Researcher: The target is a phage tail protein from Gammaproteobacteria: MAKVTELKKPIKRGEKEITSINFQEPNSGSLRGLELMAIMRMDVTQVRKLVPRISDITEAEFDTLCPADLASVCADVVGFFME

The starting binder is a nanobody, numbered sequentially rather than by an antibody scheme: QVQLQESGGGLVQAGGSLRLSCAASAAISSFIAVGWYRQAPGKERAAAAAAFSNGLTYAADSVKGRFTISRDNAKNTVYLQMNSLKPEDTAVYYCAAIADSGTLLRYWGQGTQVTVSS

In silico complex, binder last:
């Protein structure tokens, strides 16, 4: 399962701009060391750690998200656990 | 034990609209999320849209821009406004609530059929 999150403010990566993030479904490996209930509550520290494990976005790039995009990313990531 | 009761399903032509309601027996503000799952014929049940306790909402890619979730905390009711309906939206729609009691607890409604004819 994959999820695409469209960004209001693109991430700049050198000459390129990233306008969306493709998330892959988490598994036990990508969740290692994280707290499921913290992610479900949208704890930004936990989500920040998970995002690079399930996408091609780095923690540094995650840190550049505007508040609206951060909210979208959190909601979409938590969406994987709604199943 | 939480009870969830759906209403508003039915038959509608493609391009039409429906509004689903889910009444909860407990305060919806006490759940991590309340939302809607759907199960199309021959498919696995999947999340369609959800409202989180912090005010954020989630929508599956297939329904973004067409489905809007909202809630009325005073009535303990969550609504799903479905616009621009397509035949592939045909499914049983289940209201669900997710609570934290040390682990994720999920409560399910009975389901309501939505049928979109072409």
């Amino acid at each position: 399962m994959a999820k695409v999150t469209e960004l209001k403010k693109p991430i700049k990566r050198g000459e390129k701009e990233i306008t969306s993030i493709n998330f892959q479904e988490p598994n036990s490996g990508s969740l290692r060391g994280l707290e499921l209930m913290a992610i479900m509550r949208m704890d930004v520290t936990q989500v920040r750690k998970l995002v690079p494990r399930i996408s091609d976005i780095t923690e540094a790039e995650f840190d550049t998200l505007c508040p609206a995009d951060l909210a979208s990313v959190c909601a979409d990531v938590v969406g994987f656990f709604m199943e | 034990q939480v009870q969830l009761q759906e209403s508003g399903g039915g038959l509608v032509q493609a391009g039409g609209s429906l509004r689903l309601s889910c009444a909860a027996s407990a305060a919806i503000s006490s759940f991590i999320a309340v939302g809607w799952y759907r199960q199309a014929p021959g498919k696995e049940r999947a999340a369609a849209a959800a409202a989180f306790s912090n005010g954020l909402t989630y929508a599956a890619d297939s329904v973004k821009g067409r489905f809007t979730i909202s809630r009325d905390n005073a009535k303990n009711t969550v609504y799903l406004q479905m616009n621009s309906l397509k035949p592939e939206d045909t499914a049983v729609y289940y209201c669900a609530a997710i609570a934290d009691s040390g682990t994720l607890l999920r409560y399910w409604g009975q389901g309501t059929q939505v049928t979109v004819s072409s």

How does it sit?

Modeller: Every structure and outcome here is a computed prediction, untested by experiment. The binder covers a methionine-rich, largely helical face. Its Ala33, Tyr37, Phe52, Ile98 and Arg106 gather around target Met82, with Tyr37 also hydrogen-bonding to that residue's backbone. CDR1 reaches target Met40, CDR2 lies along the helix from Ala71 to Gly79, and CDR3 extends to Met37 and Arg41. Binder Asp61 and Lys64 form salt bridges with target Lys3 and Asp76, respectively.

Researcher: Each step starts from the parent, the best design so far. Take L56E with R106F. Binder Leu56 touches target Met42 and Ala71, while Arg106 hydrogen-bonds to the backbone of Phe81, Met82 and Glu83. Should I expect binding to stay intact or change?

Modeller: Expect a large change for the worse, with no reliable pose. Phenylalanine's ring cannot replace those hydrogen bonds, and glutamate puts charge on a nonpolar patch. Either could be responsible.

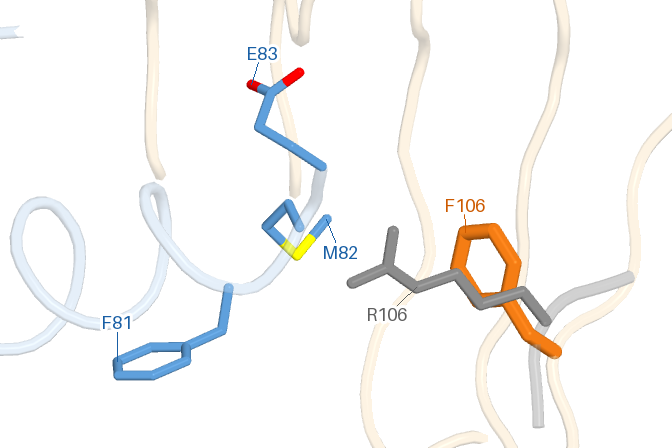
R106F in the parent's pose near target Phe81, Met82 and Glu83, with the old side chain gray, the new one orange and target residues blue. Throughout, dashed lines are the polar contacts of just the one model drawn; the text follows the consensus of the predictions, so the two can differ.

Researcher: Tell me plainly whether R106W alone, at that same backbone contact, helps or harms predicted binding.

Modeller: It harms it greatly, and the placement becomes uncertain. Tryptophan is large and has a hydrogen-bond donor, but probably cannot mimic arginine's flexible, charged reach toward several backbone oxygens.

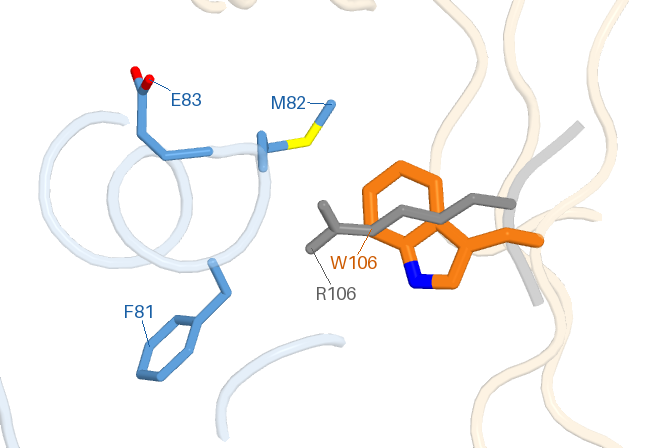
R106W beside target Phe81, Met82 and Glu83.

Researcher: In CDR3, Asp100 forms a salt bridge with target Arg41, and Leu104 rests on target Met37 and Met40. How would you characterise the impact of D100F with L104T on the bound state?

Modeller: It is predicted to be destabilised, with no dependable pose. The pair removes a charge partner and shrinks a hydrophobic side chain, and I cannot separate those costs.

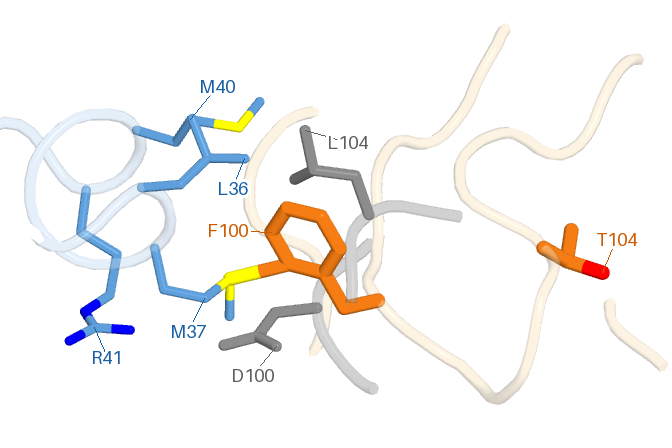
D100F and L104T with target Leu36, Met37, Met40 and Arg41.

Researcher: Binder Ile98 and Arg106 both lean on target Met82. Should I expect I98A with R106S to alter binding?

Modeller: Yes, the prediction is much worse, and the binder finds no settled position. Both replacements are short, so they probably uncover the methionine and give up the backbone bonds.

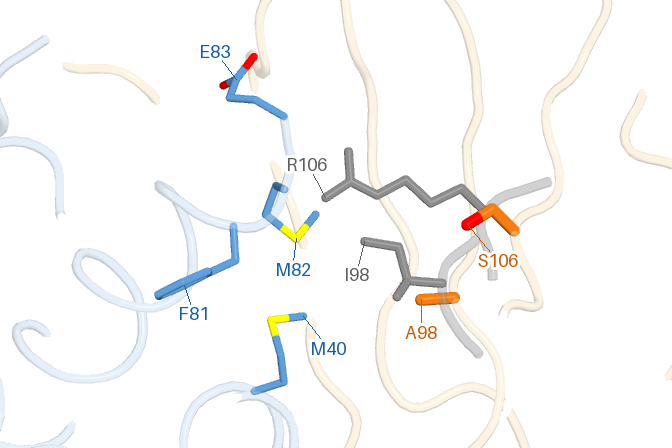
I98A and R106S in the parent's pose, with target Met40, Phe81, Met82 and Glu83.

Researcher: Binder Tyr58 lies against target Asp76 and Gly79. Does Y58H, together with R106H at the backbone contact, help or harm?

Modeller: It harms predicted binding severely, leaving no trustworthy pose. Histidine is shorter than arginine and mostly neutral. Losing Arg106 could account for the whole drop, so this says little about position 58.

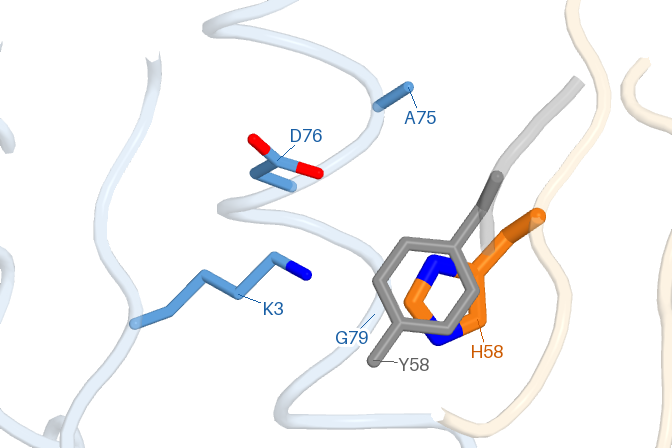
Y58H near target Lys3, Ala75, Asp76 and Gly79.

Researcher: Binder Phe52 nestles among target Met42, Ala75, Val78 and Met82, along the same helix as Tyr58. What do F52N and Y58T do to the bound state?

Modeller: They strongly destabilise it in the model, and no clear pose emerges. Replacing both rings with small polar groups likely strips away much of CDR2's packing, though neither swap can be singled out.

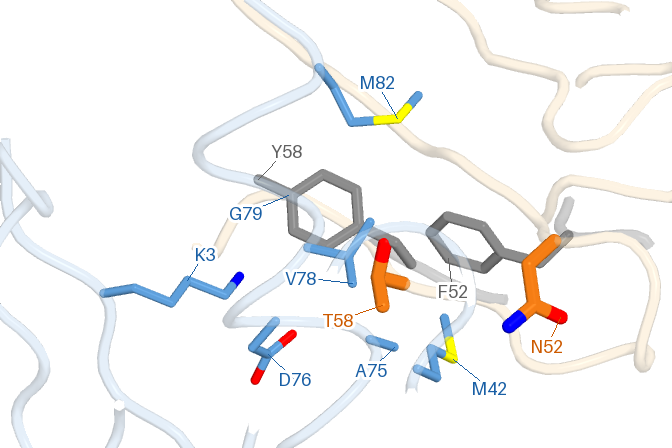
F52N and Y58T in the parent's pose, with target Lys3, Met42, Ala75, Asp76, Val78, Gly79 and Met82.

Researcher: Should I expect L56V to change binding, given the binder leucine's contact with target Met42 and Ala71?

Modeller: Expect it to stay about the same, so the parent remains. Valine keeps target Met42 and trades Ala71 for Ala75. Meanwhile binder Phe52 loses Ala75, Tyr58 loses Asp76, and Ala59 loses a backbone hydrogen bond to target Lys3. A smaller hydrophobic residue seems adequate here.

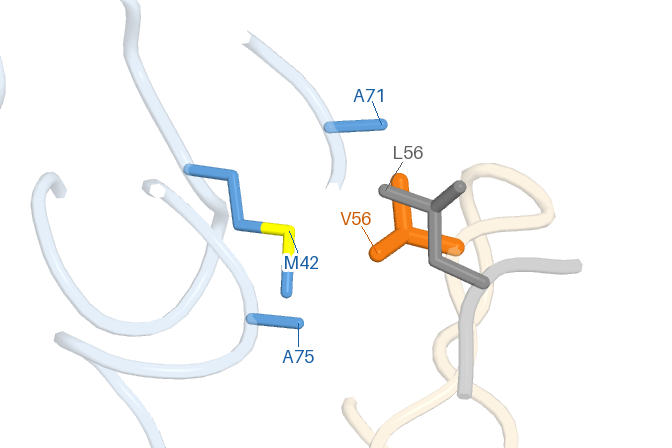
L56V with target Met42, Ala71 and Ala75.

Researcher: Do I98M and D100G help or harm? The old side chains cover target Met82 and pair with target Arg41, respectively.

Modeller: They harm predicted binding, and the pose is unresolved. Methionine stays hydrophobic but is more flexible, while glycine drops the salt bridge and may loosen the loop. Either might matter.

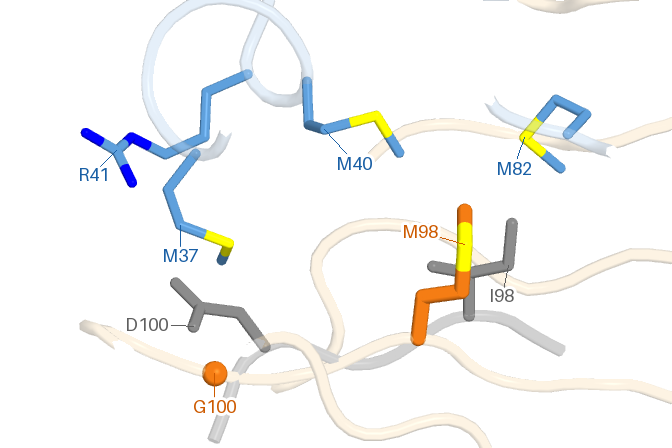
I98M and D100G with target Met37, Met40, Arg41 and Met82.

Researcher: How would you characterise Y58E, replacing the binder's ring beside target Asp76 and Gly79?

Modeller: The modelled bound state is destabilised and has no convincing pose. Glutamate sacrifices the ring's packing and brings negative charge toward Asp76, which probably repels it.

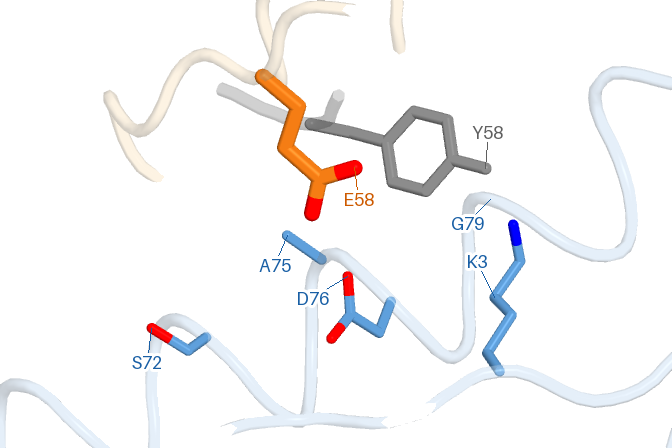
Y58E near target Lys3, Ser72, Ala75, Asp76 and Gly79.

Researcher: Should I expect R106Q to preserve binding, where arginine grips the target backbone from Phe81 to Glu83?

Modeller: No, expect it to become much worse, without a reliable placement. Glutamine can donate hydrogen bonds but is shorter and neutral, which suggests that polarity alone is insufficient.

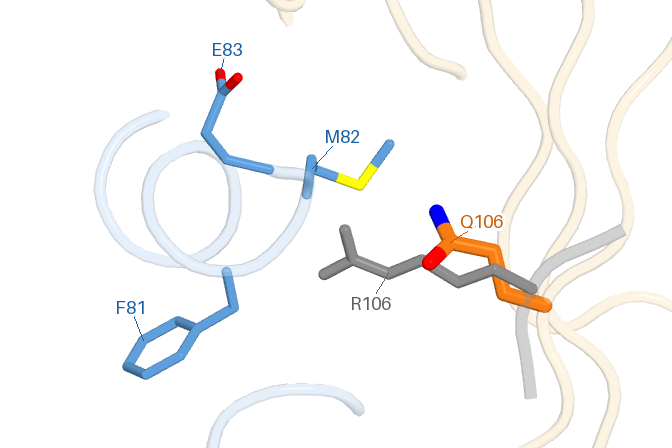
R106Q in the parent's pose, with target Phe81, Met82 and Glu83.

Researcher: Take Y58R with L104I. The tyrosine touches target Asp76 and Gly79, and the leucine target Met37 and Met40. Help or harm?

Modeller: They help predicted binding greatly, and this becomes the parent. Arg58 forms a salt bridge with target Asp76, while Ile104 retains both methionines. The pose shifts: binder Ala50 gains target Met82, Phe52 gains Gly79, and Asn54 picks up Met42 as Leu56 leaves it. Binder Ala59 and Asp61 lose their hydrogen bond and packing, respectively, with target Lys3. Charge pairing is a plausible reason and fits the glutamate result, but neither swap is isolated.

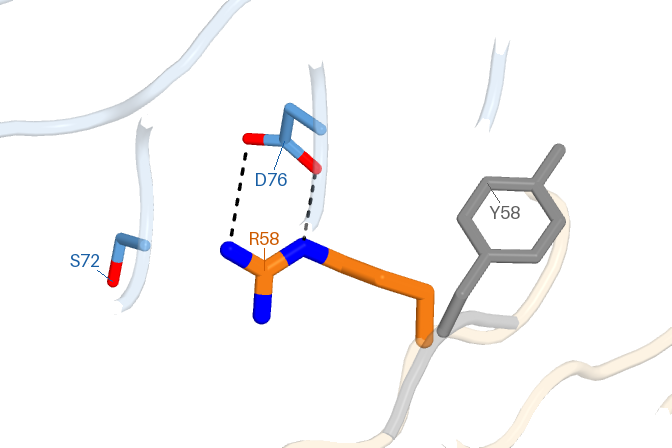
Y58R with target Ser72 and Asp76, the old binder overlaid on the new pose.

Researcher: Binder Arg58 now pairs with target Asp76, and Asp100 with target Arg41. What is the impact of R58Y with D100Y on the bound state?

Modeller: It is predicted to be heavily destabilised, with no settled pose. Both salt bridges are forfeited, and neutral rings apparently cannot compensate. Their separate contributions remain unknown.

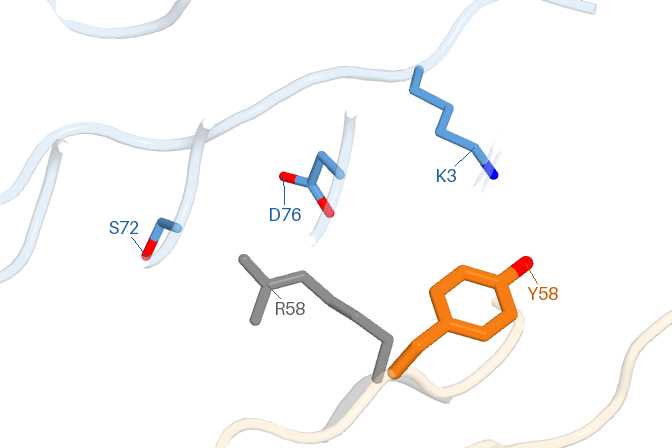
R58Y in the parent's pose, near target Lys3, Ser72 and Asp76.

Researcher: In this parent, Arg106 bonds to the backbone of target Met82 and Glu83. Should I expect R106S alone to change binding?

Modeller: Expect a large change for the worse, with the pose in doubt. Serine is presumably too short to reach, so the dependence on arginine persists after the shift.

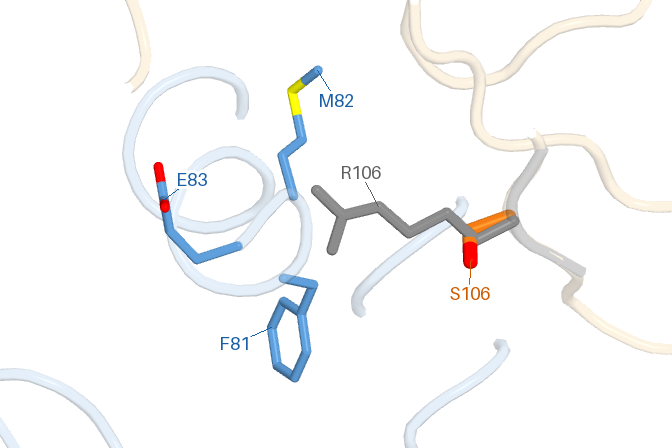
R106S in the parent's pose, with target Phe81, Met82 and Glu83.

Researcher: Does F52R with R106A help or harm? Phe52 touches target Met42, Ala75, Val78, Gly79 and Met82, and Arg106 holds the nearby backbone.

Modeller: It harms predicted binding badly, and no credible pose remains. Charge probably suits Phe52's nonpolar surroundings poorly, but losing Arg106 could be explanation enough.

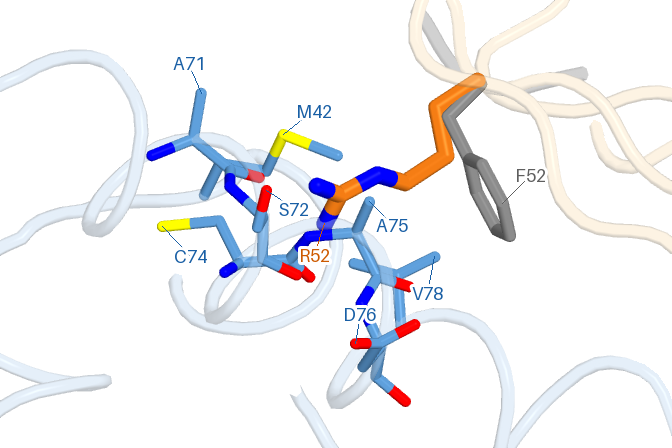
F52R in the parent's pose, with target Met42, Ala71, Ser72, Cys74, Ala75, Asp76 and Val78.

Researcher: Binder Ile32 contacts target Met40, and Leu56 now sits on target Ala71, Ser72 and Ala75. How would you characterise I32L with L56V?

Modeller: The modelled bound state is stabilised, and both swaps carry forward. Leu32 keeps target Met40 and adds Arg41, while Val56 keeps the alanines and releases Ser72. Leucine's different branching may fit better. L56V alone made little difference earlier, but that was in another pose, so the credit stays open.

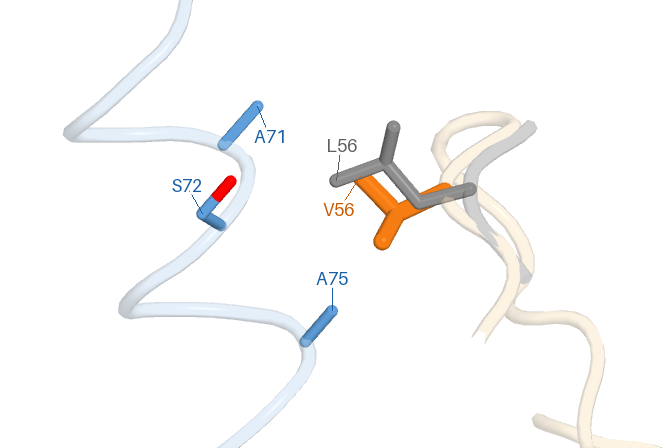
L56V beside target Ala71, Ser72 and Ala75.

Researcher: Ser101 in CDR3 has no consistent contact with the target. Should I expect S101D to leave binding intact or change it?

Modeller: Expect a change for the better, and the swap is kept. Asp101 makes no lasting contact either. Binder Ile98 and Ile104 gain target Phe81, while Ala50 and Phe52 lose Met82 and Ile104 loses Met37. The loop may settle differently, but the contacts do not explain the gain.

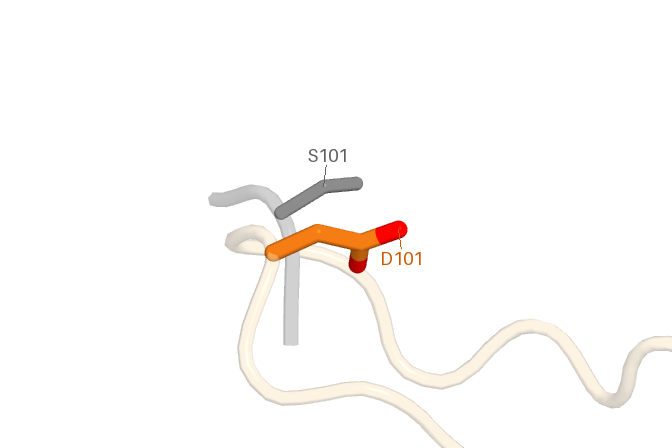
S101D, with no target residue close enough to be drawn.

Researcher: Which design comes out best overall?

Modeller: The one carrying I32L, L56V, Y58R, S101D and L104I, which is predicted to bind far better than the start, with a confidently modelled interface: QVQLQESGGGLVQAGGSLRLSCAASAAISSFLAVGWYRQAPGKERAAAAAAFSNGVTRAADSVKGRFTISRDNAKNTVYLQMNSLKPEDTAVYYCAAIADDGTILRYWGQGTQVTVSS

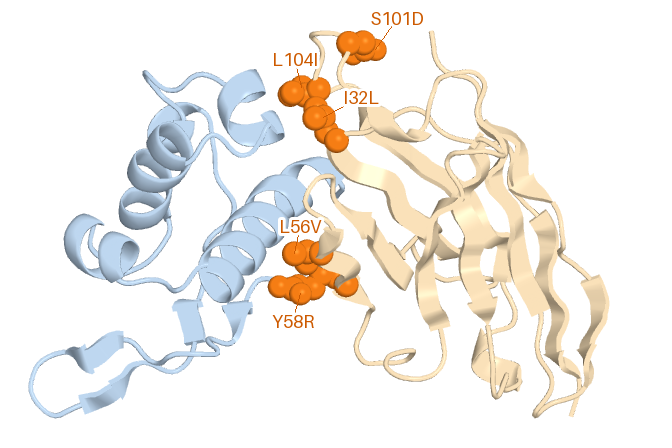
The whole final complex, with the target pale blue, the binder pale orange and side chains that differ from the start as orange spheres.

Researcher: What does this target want from a binder?

Modeller: The predictions favour hydrophobic packing flanked by well-placed charges. The clearest preference is for binder Arg106, holding the backbone of target Met82 and Glu83. Tryptophan, glutamine and serine each cost a great deal there on their own.

Around target Met82, they favour keeping binder Ala33, Tyr37 and Ile98, although the first two are never varied. Binder Phe52 covers target Met42 and the helix from Ala75 to Gly79, helped by Asn54, which also hydrogen-bonds to Ala71's backbone. Aliphatic side chains suit the other patches: binder Leu32 on target Met40 and Arg41, Val56 on Ala71 and Ala75, and Ile104 on Leu36 and Phe81.

For charges, they favour binder Arg58, which in the final design pairs with target Asp76 and hydrogen-bonds to Ser72, and binder Asp100 opposite target Arg41. Aspartate is also favoured at binder position 101, for unclear reasons.

They argue against replacing Arg106 or putting glutamate at position 58. They also discourage removing Asp100 or making positions 52, 56 and 104 polar, though that evidence comes only from paired swaps.